The target was a PX domain-containing protein from ladybird beetles (Coccinellidae), possibly just one domain of the full protein.

Target sequence: MTQISGGEKKNLVFEIISARIQEEVNERKYVIYNLQVRHLSGNDDLRPSLIERRYSQFLNLYNSLKIEYPELLVSIDFPKKVLLGNFDNDLISTRSIGFETLLKHIAANSLLRNSKSLVIFLQEPEVTQAKELMAKNLHGQFPY

The binder was a nanobody of 112 residues, numbered sequentially along the chain rather than by an antibody scheme.

Starting sequence: EVQLVESGGGLVQAGGSLRLSCVASGITLEDLELAWYRQPPGNERDWVATILNDETLYADSVKGRFTVSRDNAKNTLYLQMNSLEPEDTATYYCWDDDNEIWGQGTLVTVSS

Folding the sequences together gives this model.
């Protein structure tokens, strides 16, 4: 399912379905947001994708889009970065709403929906997988 | 291309001081959440310190002895390490939490 004909619009739907606090031994805690991505078209039978993203990945998406299409992002009030309080349920909930608002805005605009920034965001490795690979490499050698 | 390069490690006597540097290229460090981690020989990586704007956090084991700071004009993150102990022996890494990039590390050895 790689091409869409000119007669049908691609419907991309994003939903933040859950969040959890990830704690690693002797490392900082962080919040993982579970993002569901759906492609809704008339003949598309693909199952929804579920990917894990953290605050910094959403922030990078937002900042990259501001560089690419600054006028299209002026209405977005992106959740600000803080050092303290990151694990408060109210902040996690507010951030979930903010991330979902950004993603819905992206999905509603064809330039944003087709942007390089969104493609990169959707192709990034999952947070847990990337950290596990780096931890394994440090036992024998530095990964880079 | 984004790179973080640590320097300033070396051999130092217990009670001594070292200042580590992490120079960034391809990104501007201002407004980023930045951290130092360390990996003692044969052990897992431990968090040391984090800085975001003017706010800092430290692991209990280094509080009062280590100071993290950032010089935006030089695009450099620093770790000032005072009153060093043999248990501080480790490879020290800088971490850019926003972009999820590790530096290559710099070895600190503290002799008794």
């Amino acid at each position: 399912m790689t091409q869409i004909s000119g007669g049908e619009k691609k419907n991309l739907v994003f939903e933040i379905i859950s969040a959890r606090i990830q704690e690693e031994v002797n490392e900082r805690k962080y919040v993982i947001y579970n993002l569901q991505v759906r492609h809704l078209s008339g003949n598309d039978d693909l199952r929804p994708s579920l990917i894990e993203r953290r605050y910094s990945q959403f922030l990078n998406l937002y900042n990259s889009l501001k560089i690419e299409y600054p006028e299209l992002l002026v209405s977005i009030d992106f959740p600000k970065k803080v050092l303290l309080g990151n694990f408060d349920n109210d902040l996690i909930s507010t951030r979930s709403i903010g991330f979902e608002t950004l993603l819905k805005h992206i999905a509603a605009n064809s330039l944003l929906r087709n942007s390089k920034s969104l493609v990169i965001f959707l192709q990034e490795p999952e947070v847990t997988q990337a950290k596990e690979l780096m931890a394994k490499n440090l036992h024998g050698q530095f990964p880079y | 291309e984004v790179q973080l390069v640590e320097s300033g490690g070396g051999l130092v006597q217990a009670g001594g001081s070292l200042r580590l540097s992490c120079v960034a290229s391809g990104i501007t460090l201002e407004d980023l959440e930045l951290a130092w981690y360390r990996q003692p020989p044969g052990n897992e990586r431990d968090w040391v310190a984090t800085i975001l704007n003017d706010e800092t956090l430290y692991a209990d084991s280094v509080k009062g002895r280590f100071t993290v700071s950032r010089d935006n004009a030089k695009n450099t993150l620093y770790l000032q390490m005072n009153s060093l102990e043999p248990e501080d022996t480790a490879t020290y890494y800088c971490w850019d939490d926003d972009n999820e990039i590790w530096g290559q590390g710099t070895l600190v050895t503290v002799s008794s």

The site on the target comprised R28 on a strand, S56 and N60 in a helix, and loop residues V25, N26, R54 and K81 to L84. All structures and binding effects described here were inferred by computation, not observed. Each round began from the baseline, the best design up to that point.

## Round 1: positions 52 and 99

In silico, L to T at position 52 with N to G at position 99 lowered affinity. In CDR2, L52 had packed against target K81, V82 and L83, while N99 in CDR3 only grazed target N60. The variant could not be placed reliably. Smaller, polar threonine may have covered the loop poorly, but the two mutations were not separated.

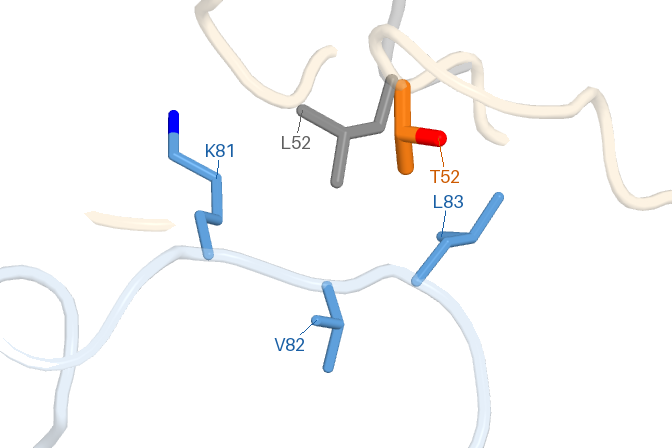
L to T at position 52, overlaid on the baseline pose near target K81, V82 and L83, with the old side chain gray, the new one orange and target residues blue. Throughout, dashed lines are the polar contacts of just the one model drawn; the text counts only contacts that most of the models share.

## Round 2: positions 97 and 98

D to L at position 97 with D to Y at position 98 rendered the binder far less potent in the prediction. These CDR3 aspartates had formed salt bridges, D97 with target R54 and D98 with target K81. No dependable pose emerged, plausibly because neither replacement could pair with a positive charge.

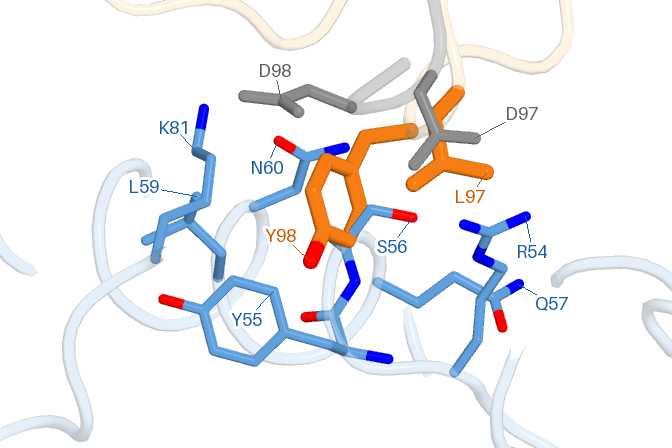
D to L at position 97 and D to Y at position 98, overlaid on the baseline pose near target R54, N60 and K81.

## Round 3: position 57

Against the baseline, the variant with L to G at position 57 lost on predicted affinity. This CDR2 leucine had rested on target L83 and L84. The new pose was uncertain, but glycine has no side chain to bury against such a greasy patch.

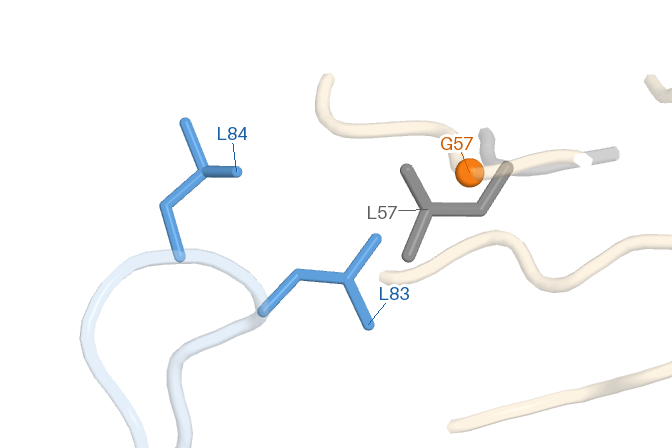
L to G at position 57, with target L83 and L84.

## Round 4: position 97

There was reason to expect weaker binding from D to S at position 97. Serine can form hydrogen bonds, but it cannot replace the salt bridge to target R54. Although the variant's pose was unresolved, the result suggested that polarity alone was not enough here.

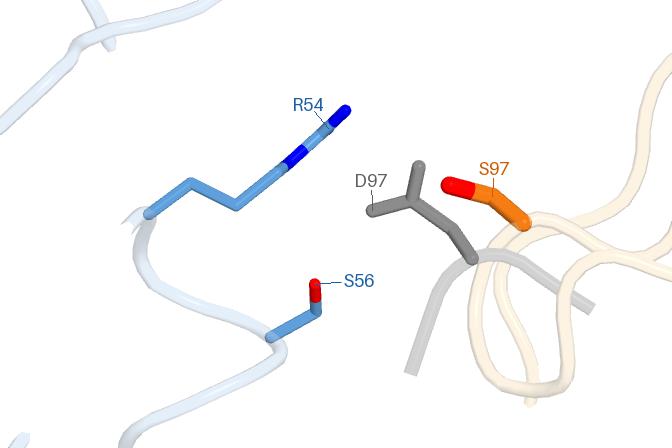
D to S at position 97, with target R54 and S56.

## Round 5: position 95

When W to L at position 95 was introduced, modelled binding improved. The CDR3 tryptophan had only brushed target K131, and leucine lightly touched target R28 instead.

The larger changes lay elsewhere. The backbones of binder D97 and D98 gained hydrogen bonds to target R54 and S56, respectively, and framework E44 packed on target V25, while binder E33 lost its salt bridge to target R28. Removing the bulky ring may have let CDR3 settle more snugly. This variant became the baseline.

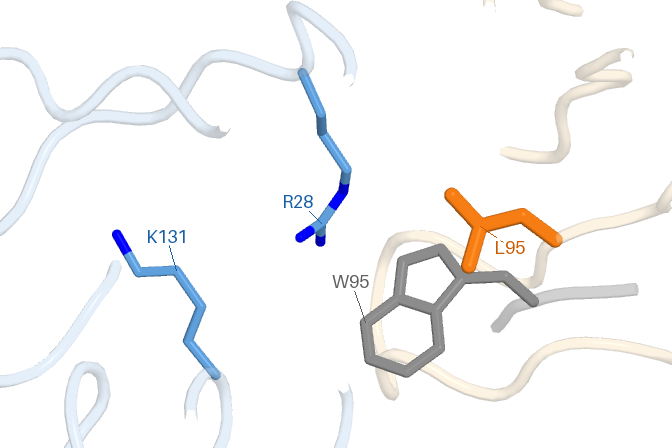
W to L at position 95, with target R28 and K131.

## Round 6: position 57

In silico, L to I at position 57 sharply lowered affinity and left no trustworthy pose. Isoleucine is as large and hydrophobic as leucine but branches nearer the backbone, so the fit against target L83 and L84 probably depended on shape.

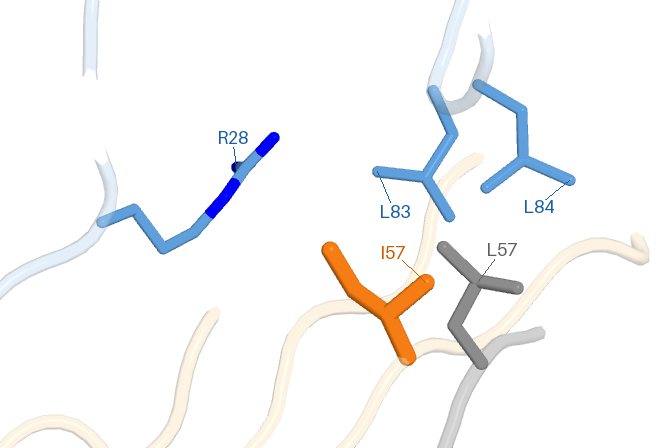
L to I at position 57, with target R28, L83 and L84.

## Round 7: position 57

L to F at position 57 made the binder much less potent by prediction. Its placement was unclear, but a broad, rigid ring may not have fitted where leucine met target L83 and L84.

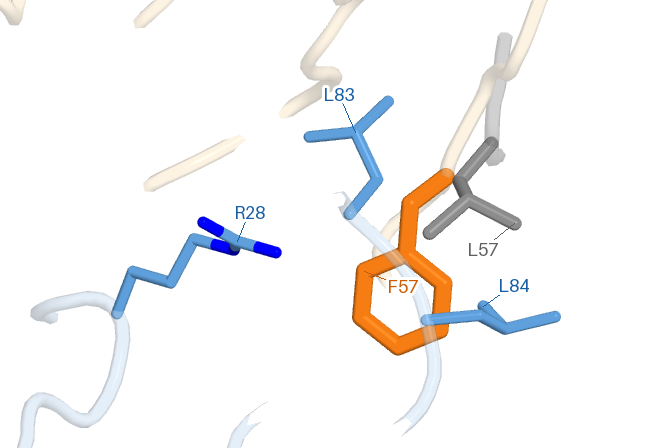
L to F at position 57, with target R28, L83 and L84.

## Round 8: positions 57 and 97

The variant with L to P at position 57 and D to E at position 97 lost heavily to the baseline on computed affinity, with no reliable pose. In the baseline, D97 held both target R28 and R54 through salt bridges and backbone hydrogen bonds. Glutamate kept the charge but extended its reach, while proline constrained the backbone and removed the leucine that met target L83 and L84. Either could have been responsible.

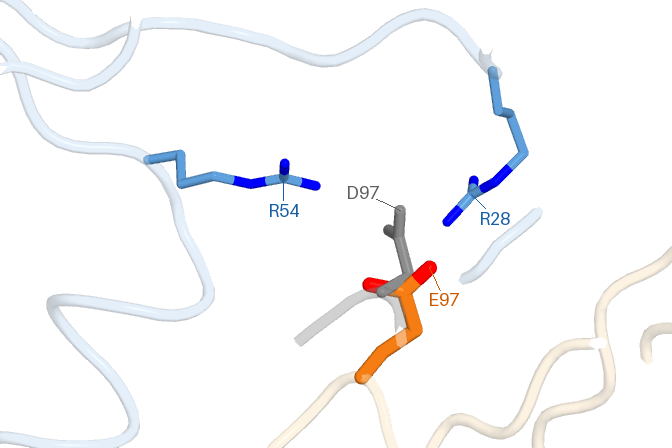
D to E at position 97, with target R28 and R54.

## Round 9: positions 57 and 98

Much weaker binding was expected from L to Q at position 57 with D to Y at position 98. Glutamine replaced a hydrophobic contact with a polar group, and tyrosine removed the charge paired with target K81. The complex could not be modelled with confidence, and neither mutation could be singled out.

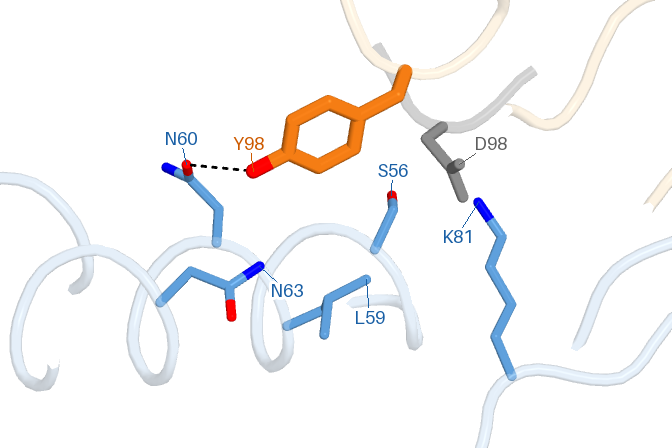
D to Y at position 98, with target S56, N60 and K81.

## Round 10: positions 52 and 56

With L to R at position 52 and T to V at position 56, predicted binding weakened greatly. Binder T56 had scarcely reached target L83, whereas L52 lay along target K81 to L83. A positive arginine beside that lysine was a plausible cause, though the paired mutations and uncertain pose left this open.

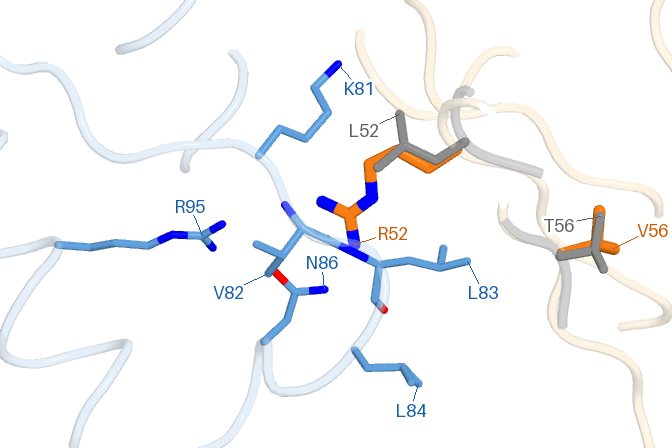
L to R at position 52 and T to V at position 56, overlaid on the baseline pose near target K81 to L84.

## Round 11: position 95

In silico, L to A at position 95 reduced affinity severely and gave no convincing pose. Leucine's slight contact with target R28 hardly explained so large a loss. Perhaps the position needed a medium-sized side chain to support CDR3, with tryptophan too bulky and alanine too small.

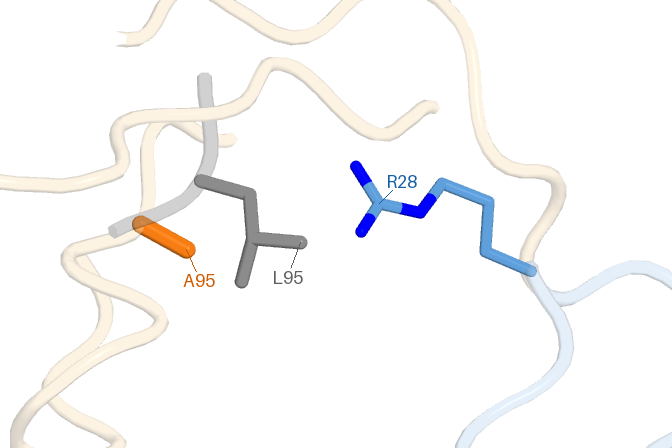
L to A at position 95, with target R28.

## Round 12: positions 29 and 33

L to I at position 29 with E to V at position 33 rendered the binder more potent in the model. In CDR1, position 29 had no stable target contact before or after. E33 had only skimmed target K81 and L83, whereas valine packed against K81, presumably along the lysine's hydrocarbon stem. That may have outweighed the lost contact between binder E44 and target V25, although neither mutation was tested alone. Both were carried forward.

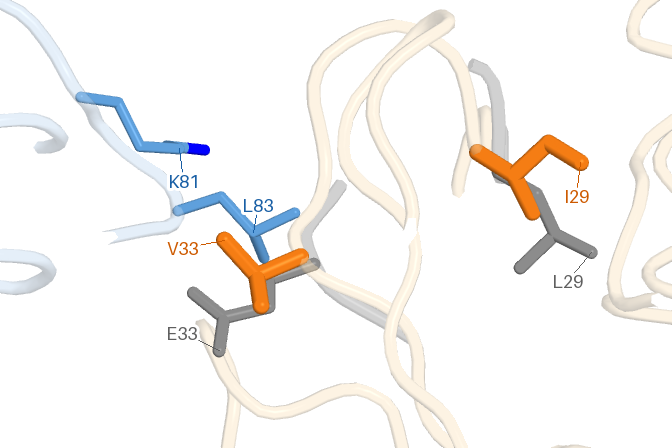
E to V at position 33 and L to I at position 29, with target K81 and L83.

## Round 13: position 100

Against the baseline, E to K at position 100 lost badly on predicted affinity. This CDR3 glutamate had formed salt bridges with target R28, R54 and K131. Lysine instead brought a like charge close to R54, and repulsion probably drove the accompanying shift in pose. Binder D97 lost its salt bridge to target R54 and its backbone bonds to both arginines. New contacts from binder W47 and E55 did not compensate.

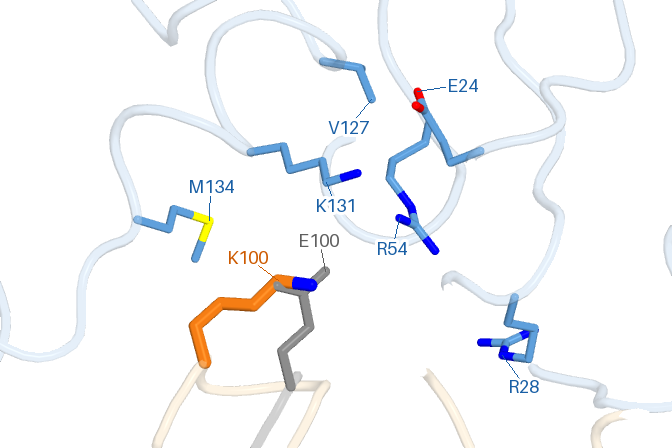
E to K at position 100, with target R28, R54 and K131.

## Round 14: positions 50 and 55

There was reason to expect far weaker binding from T to P at position 50 with E to D at position 55. Locally little changed: position 50 still packed on target L83, and position 55 still grazed it. However, the pose moved, parting binder L57 from target L84 and breaking the backbone bonds from binder D97 to target R28 and R54, even as binder D98 gained packing on target K81. Proline may have distorted CDR2, but its effect was not isolated.

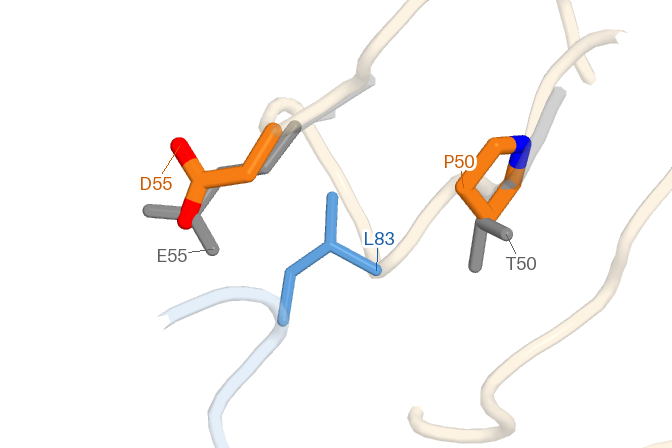
T to P at position 50 and E to D at position 55, with target L83.

## Round 15: position 31

When D to G at position 31 was introduced, computed binding stayed about the same. This CDR1 residue hydrogen-bonded to target K81 through its backbone, and glycine did likewise, so the side chain appeared dispensable. The baseline kept D31.

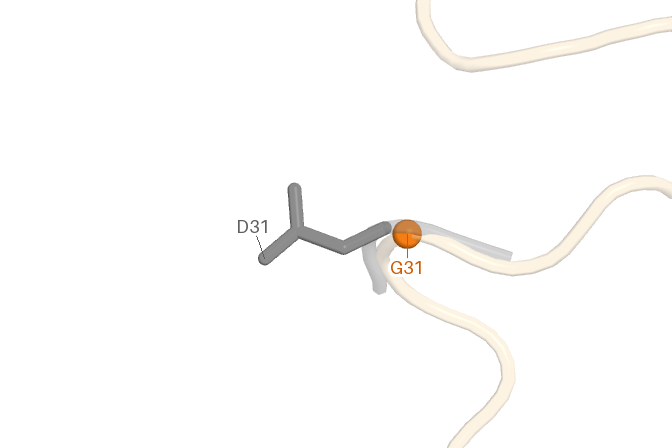
D to G at position 31, with no target residue close enough to be drawn.

## Round 16: position 100

In silico, E to D at position 100 raised affinity. Aspartate kept the salt bridges to target R28 and R54, giving up the one to K131 and glutamate's packing against the arginines. Meanwhile, binder L95 packed on target R28, and binder E44 returned to target V25. The shorter acid may have allowed a closer fit while preserving the charge. It joined the baseline.

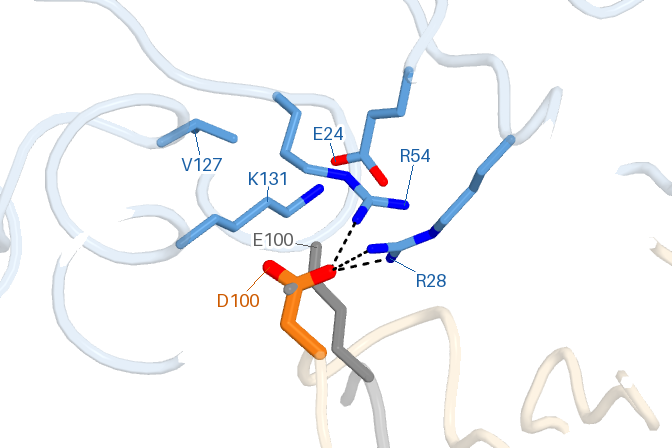
E to D at position 100, with target R28, R54 and K131.

## Round 17: position 52

L to I at position 52 left the binder far less potent in the prediction. Isoleucine still packed on target K81 and L83 but missed V82, and binder E44 lost target V25. As at position 57, leucine's particular shape seemed to matter.

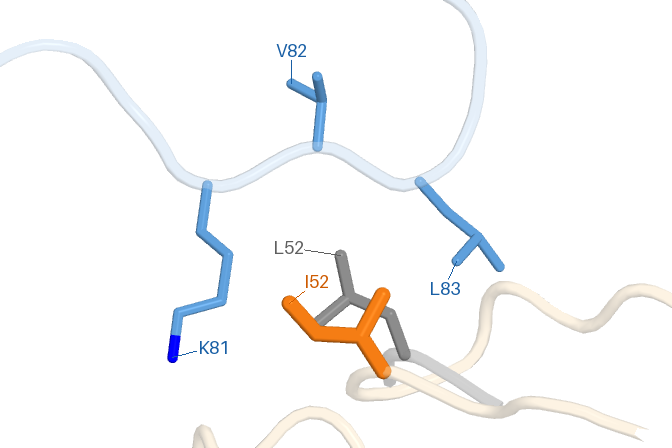
L to I at position 52, with target K81, V82 and L83.

## The resulting design

The best design came from round 16 and carried L to I at position 29, E to V at position 33, W to L at position 95 and E to D at position 100. Its predicted binding was far better than that of the starting design, with moderate confidence in the modelled interface.

Final sequence: EVQLVESGGGLVQAGGSLRLSCVASGITIEDLVLAWYRQPPGNERDWVATILNDETLYADSVKGRFTVSRDNAKNTLYLQMNSLEPEDTATYYCLDDDNDIWGQGTLVTVSS

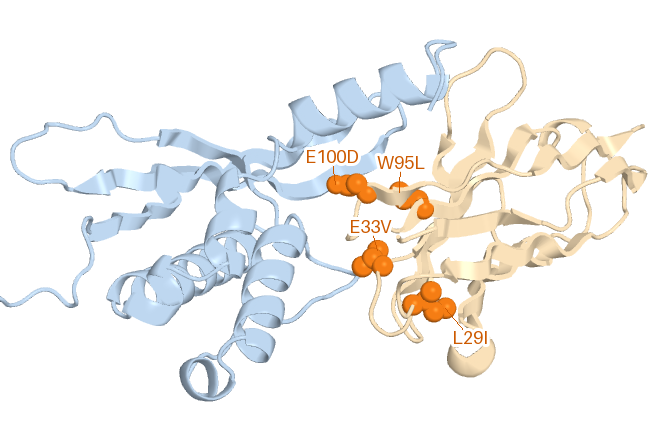
The final complex, with the target pale blue, the binder pale orange and the side chains that differ from the start as orange spheres.

## What this target wants

The predictions favored an acidic CDR3 facing the target's basic residues: binder D97 and D100 against target R28 and R54, and binder D98 against target K81. They also favored leucines at binder positions 52 and 57 to cover the target loop from K81 to L84, and a medium-sized leucine at position 95 beside target R28. Valine at binder position 33 appeared to suit target K81, though it was only tested with I29, while position 31 seemed to need only its backbone.

The models argued against removing the CDR3 charges, placing a positive charge at position 100, or making position 95 very large or very small. Every variant that replaced binder L52 or L57 was predicted to bind less well, even when the replacement was isoleucine.